# Substitutions in an antibody Fv directed at a MarR-family regulator

Target, a MarR-family DNA-binding transcriptional regulator from Oscillospiraceae: MELNDCINFELNSVQNAVFNYFKGKLSPYDVTPIQYALLKCLWTEDMQTPTQLAQTLHLDTSSITGILARLEKKELIERIYNQQDRRSIHVHLLESGVALQKPIEDAIMEANKEIITGIDPEDYKFFRSQLKIIEANAKSK

Starting Fv: VH: QVQLVQSGAEVKKPGASVKVSCKAFGYTFNRRLIHWVRQAPGQGLEWVGWIIPEFGITNYAQKFQGRVTMTRDTSISTAYMELSRLRSDDTAVYYCARAENPSNPYFIWGQGTMVTVSS VL: DIQMTQSPSSVSASVGDRVTIACRASESVGNYFNWYQQRPGKAPQLLIYAASNLQSGVPSRFSGSGSGTDFTLTINSLQPEDFATYYCQQYGNLILTFGGGTKLEIK

Here is the predicted structure of the unmutated complex.
Amino acid sequence: MELNDCINFELNSVQNAVFNYFKGKLSPYDVTPIQYALLKCLWTEDMQTPTQLAQTLHLDTSSITGILARLEKKELIERIYNQQDRRSIHVHLLESGVALQKPIEDAIMEANKEIITGIDPEDYKFFRSQLKIIEANAKSK
Amino acid sequence: QVQLVQSGAEVKKPGASVKVSCKAFGYTFNRRLIHWVRQAPGQGLEWVGWIIPEFGITNYAQKFQGRVTMTRDTSISTAYMELSRLRSDDTAVYYCARAENPSNPYFIWGQGTMVTVSS
Amino acid sequence: DIQMTQSPSSVSASVGDRVTIACRASESVGNYFNWYQQRPGKAPQLLIYAASNLQSGVPSRFSGSGSGTDFTLTINSLQPEDFATYYCQQYGNLILTFGGGTKLEIK
């Protein structure tokens, strides 16, 4: 078996290329791909808890805390006490975090269209279903 | 402590352009939006647009689209609003404003710049 | 675009009176809503932010209420310094939309 025939190596190679492409698309806004994912959660529904964000993004609490700290330093979000939930901290979009939604979402939408250029839409749909099967098989072991 | 200081009054003829400056003091000139708002004599307040100084990203009111250009020079903490093809109804005080409170921001306003457009 | 309808456009009142100013948004702005006071020749000054919170240094005779689309500024026991023009303002969509203003004049 050649190295390029190993599914782990092949997927890692594709992931690295796609990640670097999207990182480049987000760099004008000083936002990393994982920071984009967190902001996307808040653009959908502001005032979420770190636990809710961690669950949605499939990350542990320490990882979410680190991402939130970086976004807060960039003045895109803040962590505040929610007056209606006396036991938790809620994550709130700041003005700049809201203002960046349109340009970032436009860039991501265009990047997604670009990265699948030349793939028939039905083939892409099938490919995505096969990725789900691979993921399920890997997790069952 | 946060202050916005604008350039002085301008008198222009119809068809000319005007460029108003807004210099920020007392904070890092960064990602907070700088809004531009105008008020014609005896009239209410009208939003012109905003800029994010760090990125140069702008959003203009539809009424001013094509005539307004907002820029900045981050090295001197200054935002600019340029309005072209001036008409007599562009006579107004032009304000820059910035939100101060990150949670529910209130706005710090510049002192205003009177722009008079007359033949 | 969100439209802000402010009423009344002017009010004549005496020192000690109670005045109520209303503002209606064409669609919900939540509590992304402010009240300003503007004296002649001056920039607007914030009175109330997030619909109901008094800005630091604003006298307790000012109060704001409402949410969503309907908002009210109330001034209890008017003072000579309260005669000015009042504006409502929304920023729920990062566009600053102002009401037409209410000029409060001494009777």

The modelled site comprised target helix residues Pro28, Tyr29, Lys74, Glu95, Ser96, Val98, Ala99, Leu100 and Pro103, strand residues Glu78, Ile80 and His92, and loop residues Asp30, Asp46, Glu75, Leu76 and Leu94. The starting Fv engaged the target through all three VH complementarity-determining regions (CDRs) and CDR-L3 of VL.

Numbering ran sequentially along each chain. Structures and outcomes alike were computed: a prediction, not an assay, decided each comparison. Every variant was made from the running best, initially the starting Fv.

## CDR-H1 and the neighbouring loops

The first variant combined VH p.Asn30Leu, p.Arg31Tyr and p.Ile57Val; computed against the running best, it was strongly negative for binding. In CDR-H1, Asn30 had hydrogen-bonded to target Glu75, while VH Arg31 had formed a salt bridge with target Asp30 and hydrogen bonds with Lys74 and Ser96. Ile57 in CDR-H2 had rested against target Tyr29 and Pro103. The variant could not be placed reliably and was dropped. Loss of the polar pairings was a plausible cause, but no substitution was isolated.

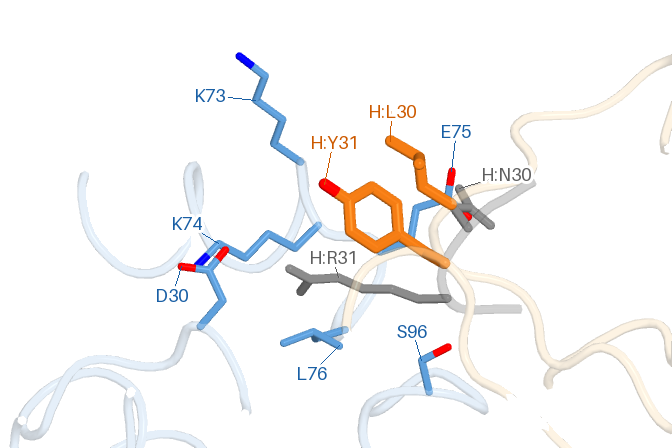
VH p.Arg31Tyr and p.Asn30Leu with target Asp30, Lys74, Glu75 and Ser96, showing old side chains in gray, new ones in orange and target residues in blue. Throughout, dashed lines are the polar contacts of just the one model drawn; a bond that most other predictions lack is treated as absent in the text.

With VH p.Leu33Thr, p.Pro102Tyr and p.Ser103Arg in place, the Fv was predicted to bind far more loosely. Leu33 in CDR-H1 had lain against target Glu95 and Ala99, its backbone hydrogen-bonded to Glu95. In CDR-H3, Pro102 had contacted target Leu94, and VH Ser103 had hydrogen-bonded to target Glu78. No dependable binding geometry emerged. Either the smaller, more polar threonine or the added bulk in CDR-H3 could have been responsible.

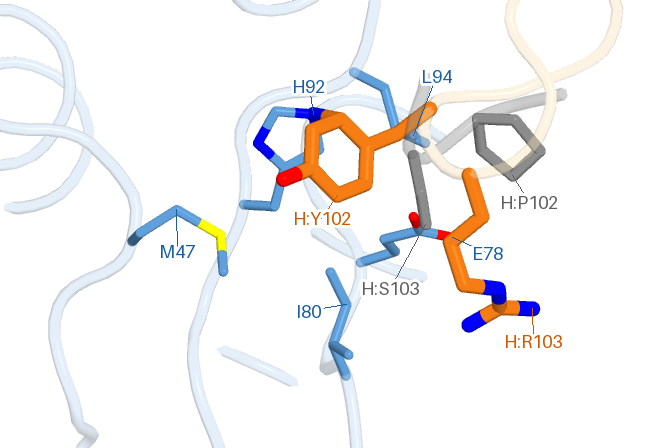
VH p.Pro102Tyr and p.Ser103Arg with target Glu78, Ile80, His92 and Leu94, the previous Fv superimposed on the new pose.

Against VH p.Arg32Tyr with p.Leu33Ile, the running best was expected to remain much the better binder. Tyrosine removed the charge behind the salt bridge from VH Arg32 to target Glu75. Isoleucine kept VH position 33 hydrophobic but branched nearer the backbone, which might have spoiled its fit against target Glu95 and Ala99. The modelled complex was too uncertain to reveal new contacts, and the starting Fv was retained.

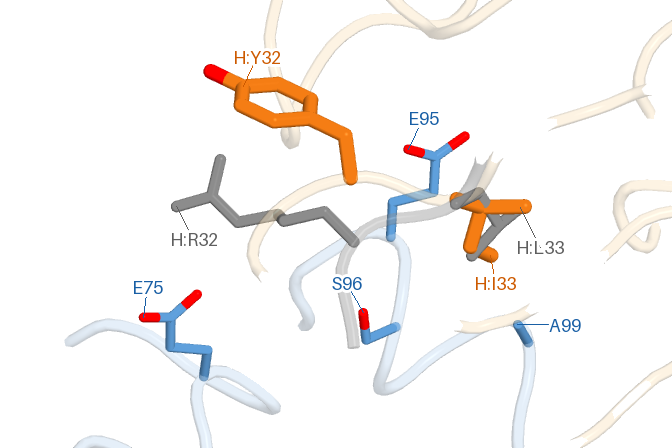
VH p.Leu33Ile and p.Arg32Tyr with target Glu75, Glu95, Ser96 and Ala99.

## Positions facing target Glu95 to Leu100

The VH p.Ile52Tyr variant was predicted to associate with the target more readily than the running best. Ile52 in CDR-H2 had packed against target Leu100, and tyrosine reached Ser96 as well. Nearby, VH Arg31 gained contact with target Glu75 but lost its salt bridge to Asp30 and its hydrogen bond to the Lys74 backbone. VH Leu33 also lost its backbone hydrogen bond to target Glu95. Broader coverage of the helix by the ring may have outweighed these losses. The variant became the running best.

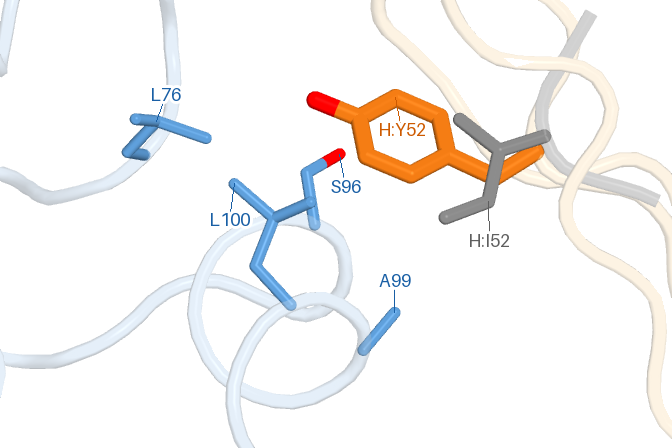
VH p.Ile52Tyr with target Leu76, Ser96, Ala99 and Leu100.

Of the running best and the VH p.Leu33Arg variant, the better predicted binder was the running best, by a wide margin. VH Leu33 had been seated against target Glu95, Ser96 and Ala99, whereas arginine left the placement of the Fv unresolved. Despite the neighbouring glutamate, this surface appeared to suit a compact hydrophobic group better than a long, charged one.

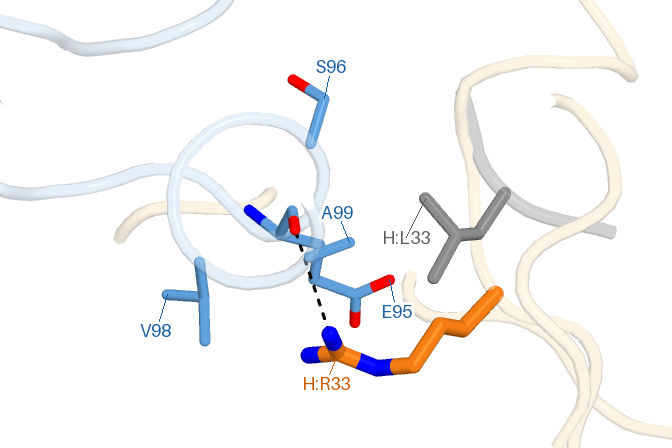
VH p.Leu33Arg with target Glu95, Ser96, Val98 and Ala99.

In the variant carrying VH p.Tyr52Leu and VL p.Leu94His, predicted binding was preserved. VH Leu52 kept contact with target Ser96 and exchanged Leu100 for Ala99. In CDR-L3, histidine retained target Glu95 and Val98 but gave up Ala99. VH Leu33 recovered its backbone hydrogen bond while losing some packing, VH Ile57 regained target Pro103, and VH Arg31 lost its bond to target Ser96. These shifts apparently balanced, and the running best was unchanged.

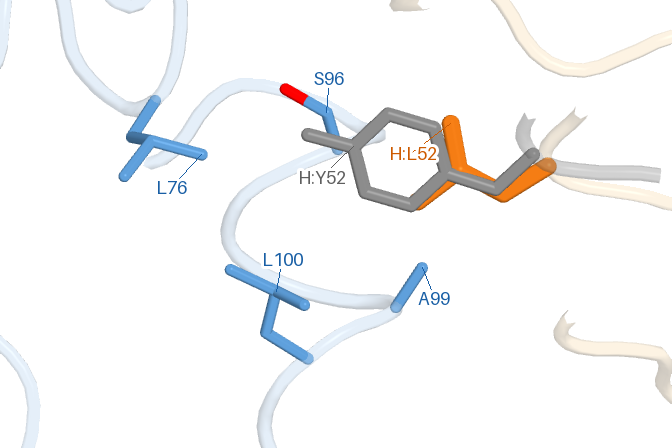
VH p.Tyr52Leu with target Leu76, Ser96, Ala99 and Leu100.

Computed against the running best, VH p.Tyr52Asn was strongly negative for binding. Tyrosine had covered target Ser96 and Leu100; with asparagine, no trustworthy complex was obtained. Because designs with isoleucine, leucine or tyrosine all fared better, the position probably needed more nonpolar surface than a short amide could supply.

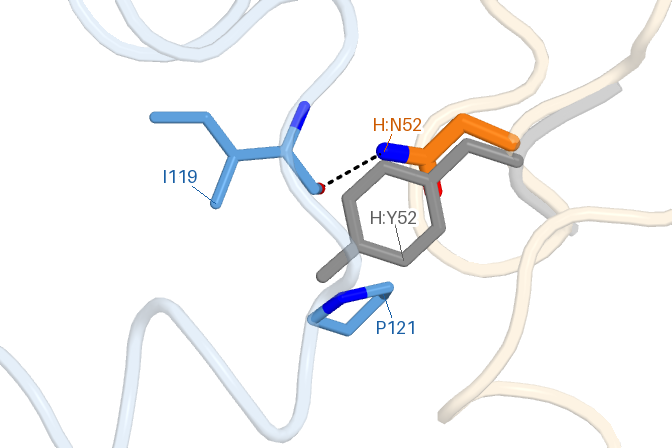
VH p.Tyr52Asn with target Ile119 and Pro121, the previous Fv superimposed on the new pose.

## Contacts across the VH loops and CDR-L1

Once VH p.Arg31Lys, p.Ile57Leu and p.Ser103Gly were introduced, the Fv was predicted to bind more tightly. VH Lys31 retained the positive charge and the packing against target Lys74 and Glu75, without arginine's hydrogen bonds to target Lys73 and Ser96. VH Leu57 left target Tyr29 and only grazed Leu100 and Pro103. VH Gly103 lost serine's hydrogen bond to target Glu78 and brushed Ile80 and His92. These contacts, mostly losses, did not explain the gain. All three substitutions were carried forward.

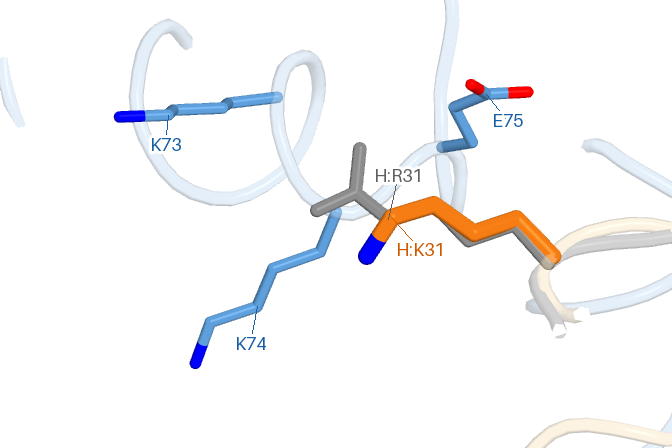
VH p.Arg31Lys with target Lys73, Lys74 and Glu75.

Set against VH p.Lys31Ala, p.Leu33Asp and p.Phe107Leu, the running best was expected to be the far better binder. Alanine removed most of the side chain that had met target Lys74 and Glu75, while Phe107 in CDR-H3 had made only marginal contact with target Glu95. Aspartate put a negative charge where VH Leu33 had touched that same glutamate. Repulsion was therefore plausible, although the uncertain geometry and combined substitutions prevented attribution.

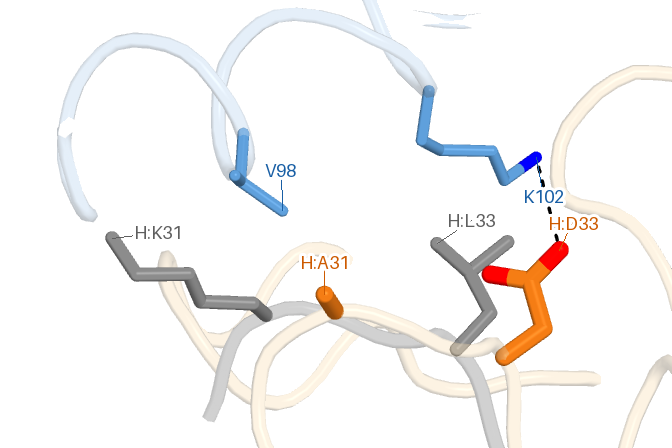
VH p.Leu33Asp and p.Lys31Ala with target Val98 and Lys102, the previous Fv superimposed on the new pose.

The variant with VH p.Trp50Pro and VL p.Tyr32Phe was modelled as associating less readily than the running best. Trp50 in CDR-H2 had lain against target Ala99, whereas proline made no consistent contact. In CDR-L1, tyrosine had just reached target Asp46; phenylalanine packed against target Trp43, Asp46, Leu93 and Val98. VL Asn31 and Tyr49 also gained contacts, but VH Pro102 lost target Leu94, and VL Leu94 lost target Glu95 and Val98. The new VL contacts seemingly failed to compensate for weaker central packing, and neither substitution was kept.

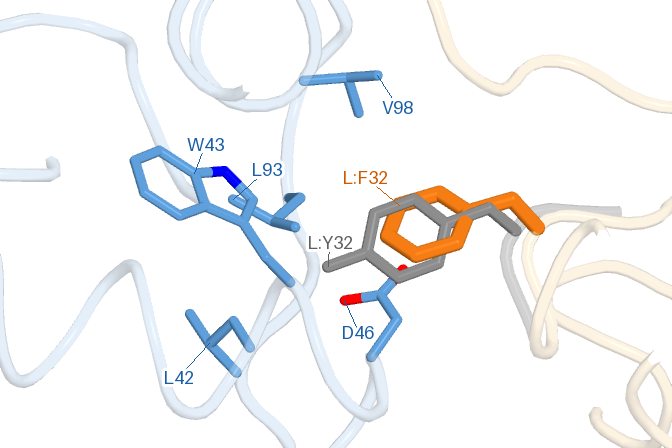
VL p.Tyr32Phe with target Trp43, Asp46, Leu93 and Val98, the previous Fv superimposed on the new pose.

## CDR-H3 and the surrounding contacts

Between the running best and VH p.Asn101Gly with p.Pro102Gly, the better predicted binder was the variant. VH Asn101 had lacked a stable contact, and its replacement lightly touched target Glu78. VH Pro102 had packed against target Glu78 and Leu94; glycine instead hydrogen-bonded to Glu78 through its backbone. Glycine's flexibility and its amide hydrogen, which proline lacks, may have let the loop settle against this strand. Both substitutions entered the running best.

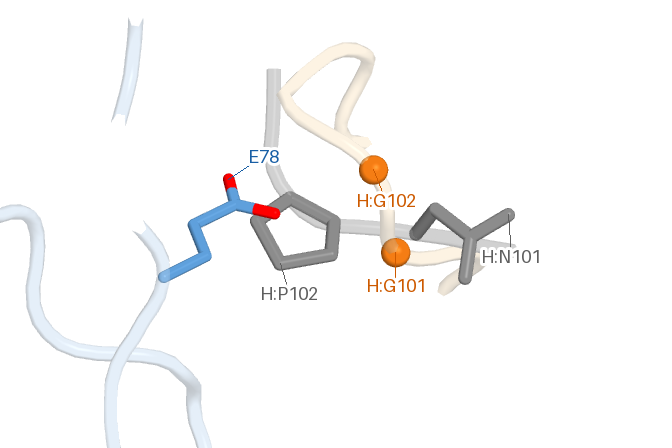
VH p.Pro102Gly and p.Asn101Gly with target Glu78, the previous Fv superimposed on the new pose.

With VH p.Leu33Asn, predicted binding was greatly diminished. Leucine's packing against target Glu95, Ser96 and Ala99 gave way to an ill-defined complex. As asparagine is uncharged and broadly similar in shape, this single substitution suggested that leucine's hydrophobicity mattered.

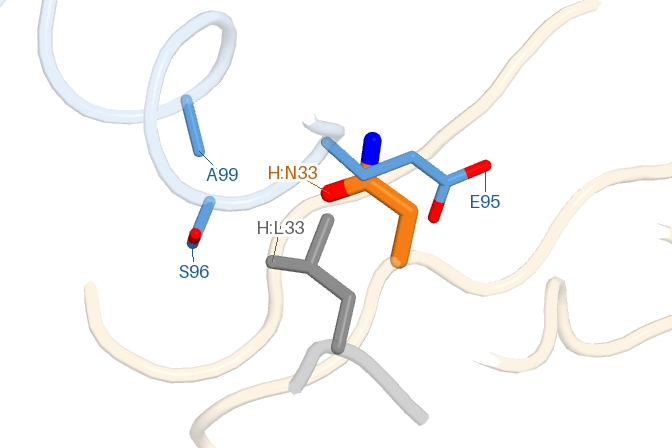
VH p.Leu33Asn with target Glu95, Ser96 and Ala99.

The computed effect of VH p.Glu54Lys, p.Gly103Ser and p.Phe107Lys on binding was flat relative to the running best. In CDR-H2, Glu54 had sat near the like charge of target Asp30, with which lysine formed a salt bridge. However, VH Ser103 lost glycine's backbone hydrogen bond to target Glu78, and VH Lys107 lost phenylalanine's faint contact with target Glu95. VH Tyr106 engaged that glutamate as VH Ala99 released it, and VH Lys31 bonded to the target Lys73 backbone. Gains and losses may have cancelled, and the variant was not adopted.

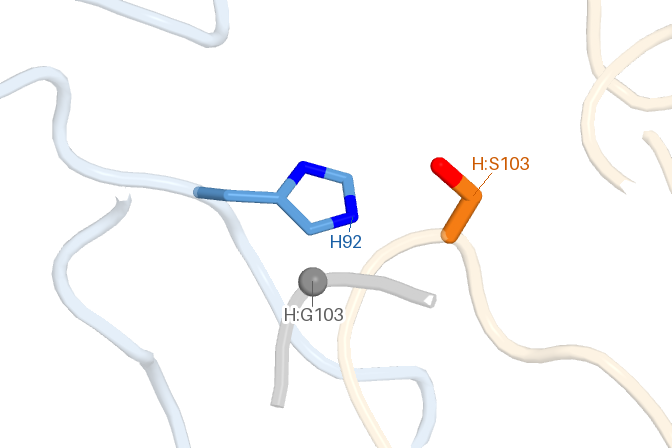
VH p.Gly103Ser with target His92, the previous Fv superimposed on the new pose.

The VL p.Tyr32Arg variant was expected to match the running best as a binder. VL Tyr32 had by then come to rest against target His92, whereas arginine found no persistent partner. That contact therefore appeared to contribute little, and the running best stood.

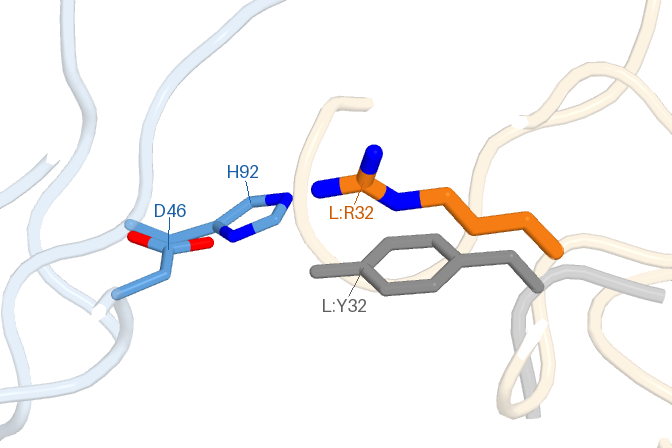
VL p.Tyr32Arg with target Asp46 and His92.

## The whole interface

The best design overall carried VH p.Arg31Lys, p.Ile52Tyr, p.Ile57Leu, p.Asn101Gly, p.Pro102Gly and p.Ser103Gly. It was predicted to bind far better than the starting Fv, through a confidently modelled interface.

Final Fv: VH: QVQLVQSGAEVKKPGASVKVSCKAFGYTFNKRLIHWVRQAPGQGLEWVGWIYPEFGLTNYAQKFQGRVTMTRDTSISTAYMELSRLRSDDTAVYYCARAEGGGNPYFIWGQGTMVTVSS VL: DIQMTQSPSSVSASVGDRVTIACRASESVGNYFNWYQQRPGKAPQLLIYAASNLQSGVPSRFSGSGSGTDFTLTINSLQPEDFATYYCQQYGNLILTFGGGTKLEIK

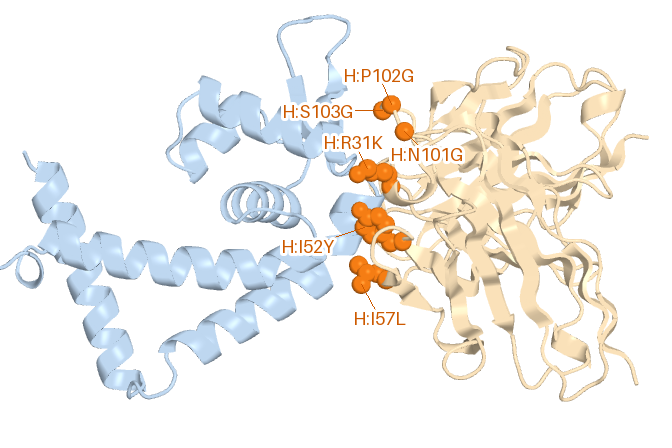
The final complex, with the target in pale blue, the Fv in pale orange and side chains that differ from the start as orange spheres.

The predictions favored nonpolar and aromatic cover of the target helix from Glu95 to Leu100, supplied by VH Leu33, Trp50, Tyr52 and Phe55 and VL Leu94. Single substitutions gave the clearest support for leucine at VH 33 and a sizeable, largely nonpolar side chain such as tyrosine at VH 52. Around this core, VH Arg32 paired with target Glu75, VH Lys31 packed against it, and VH His35 hydrogen-bonded to target Glu95, although VH His35 and Phe55 were never varied. Glycines at VH 101 to 103 were favored in combination, presenting backbone to target Glu78.

The predictions disfavored polar or charged residues at VH 33 and asparagine at VH 52. Removing VH Arg32 or Trp50 also looked risky, though each was tested only alongside another substitution. Arginine at VL 32 brought no predicted advantage, nor did the combination that created a salt bridge from VH 54 to target Asp30.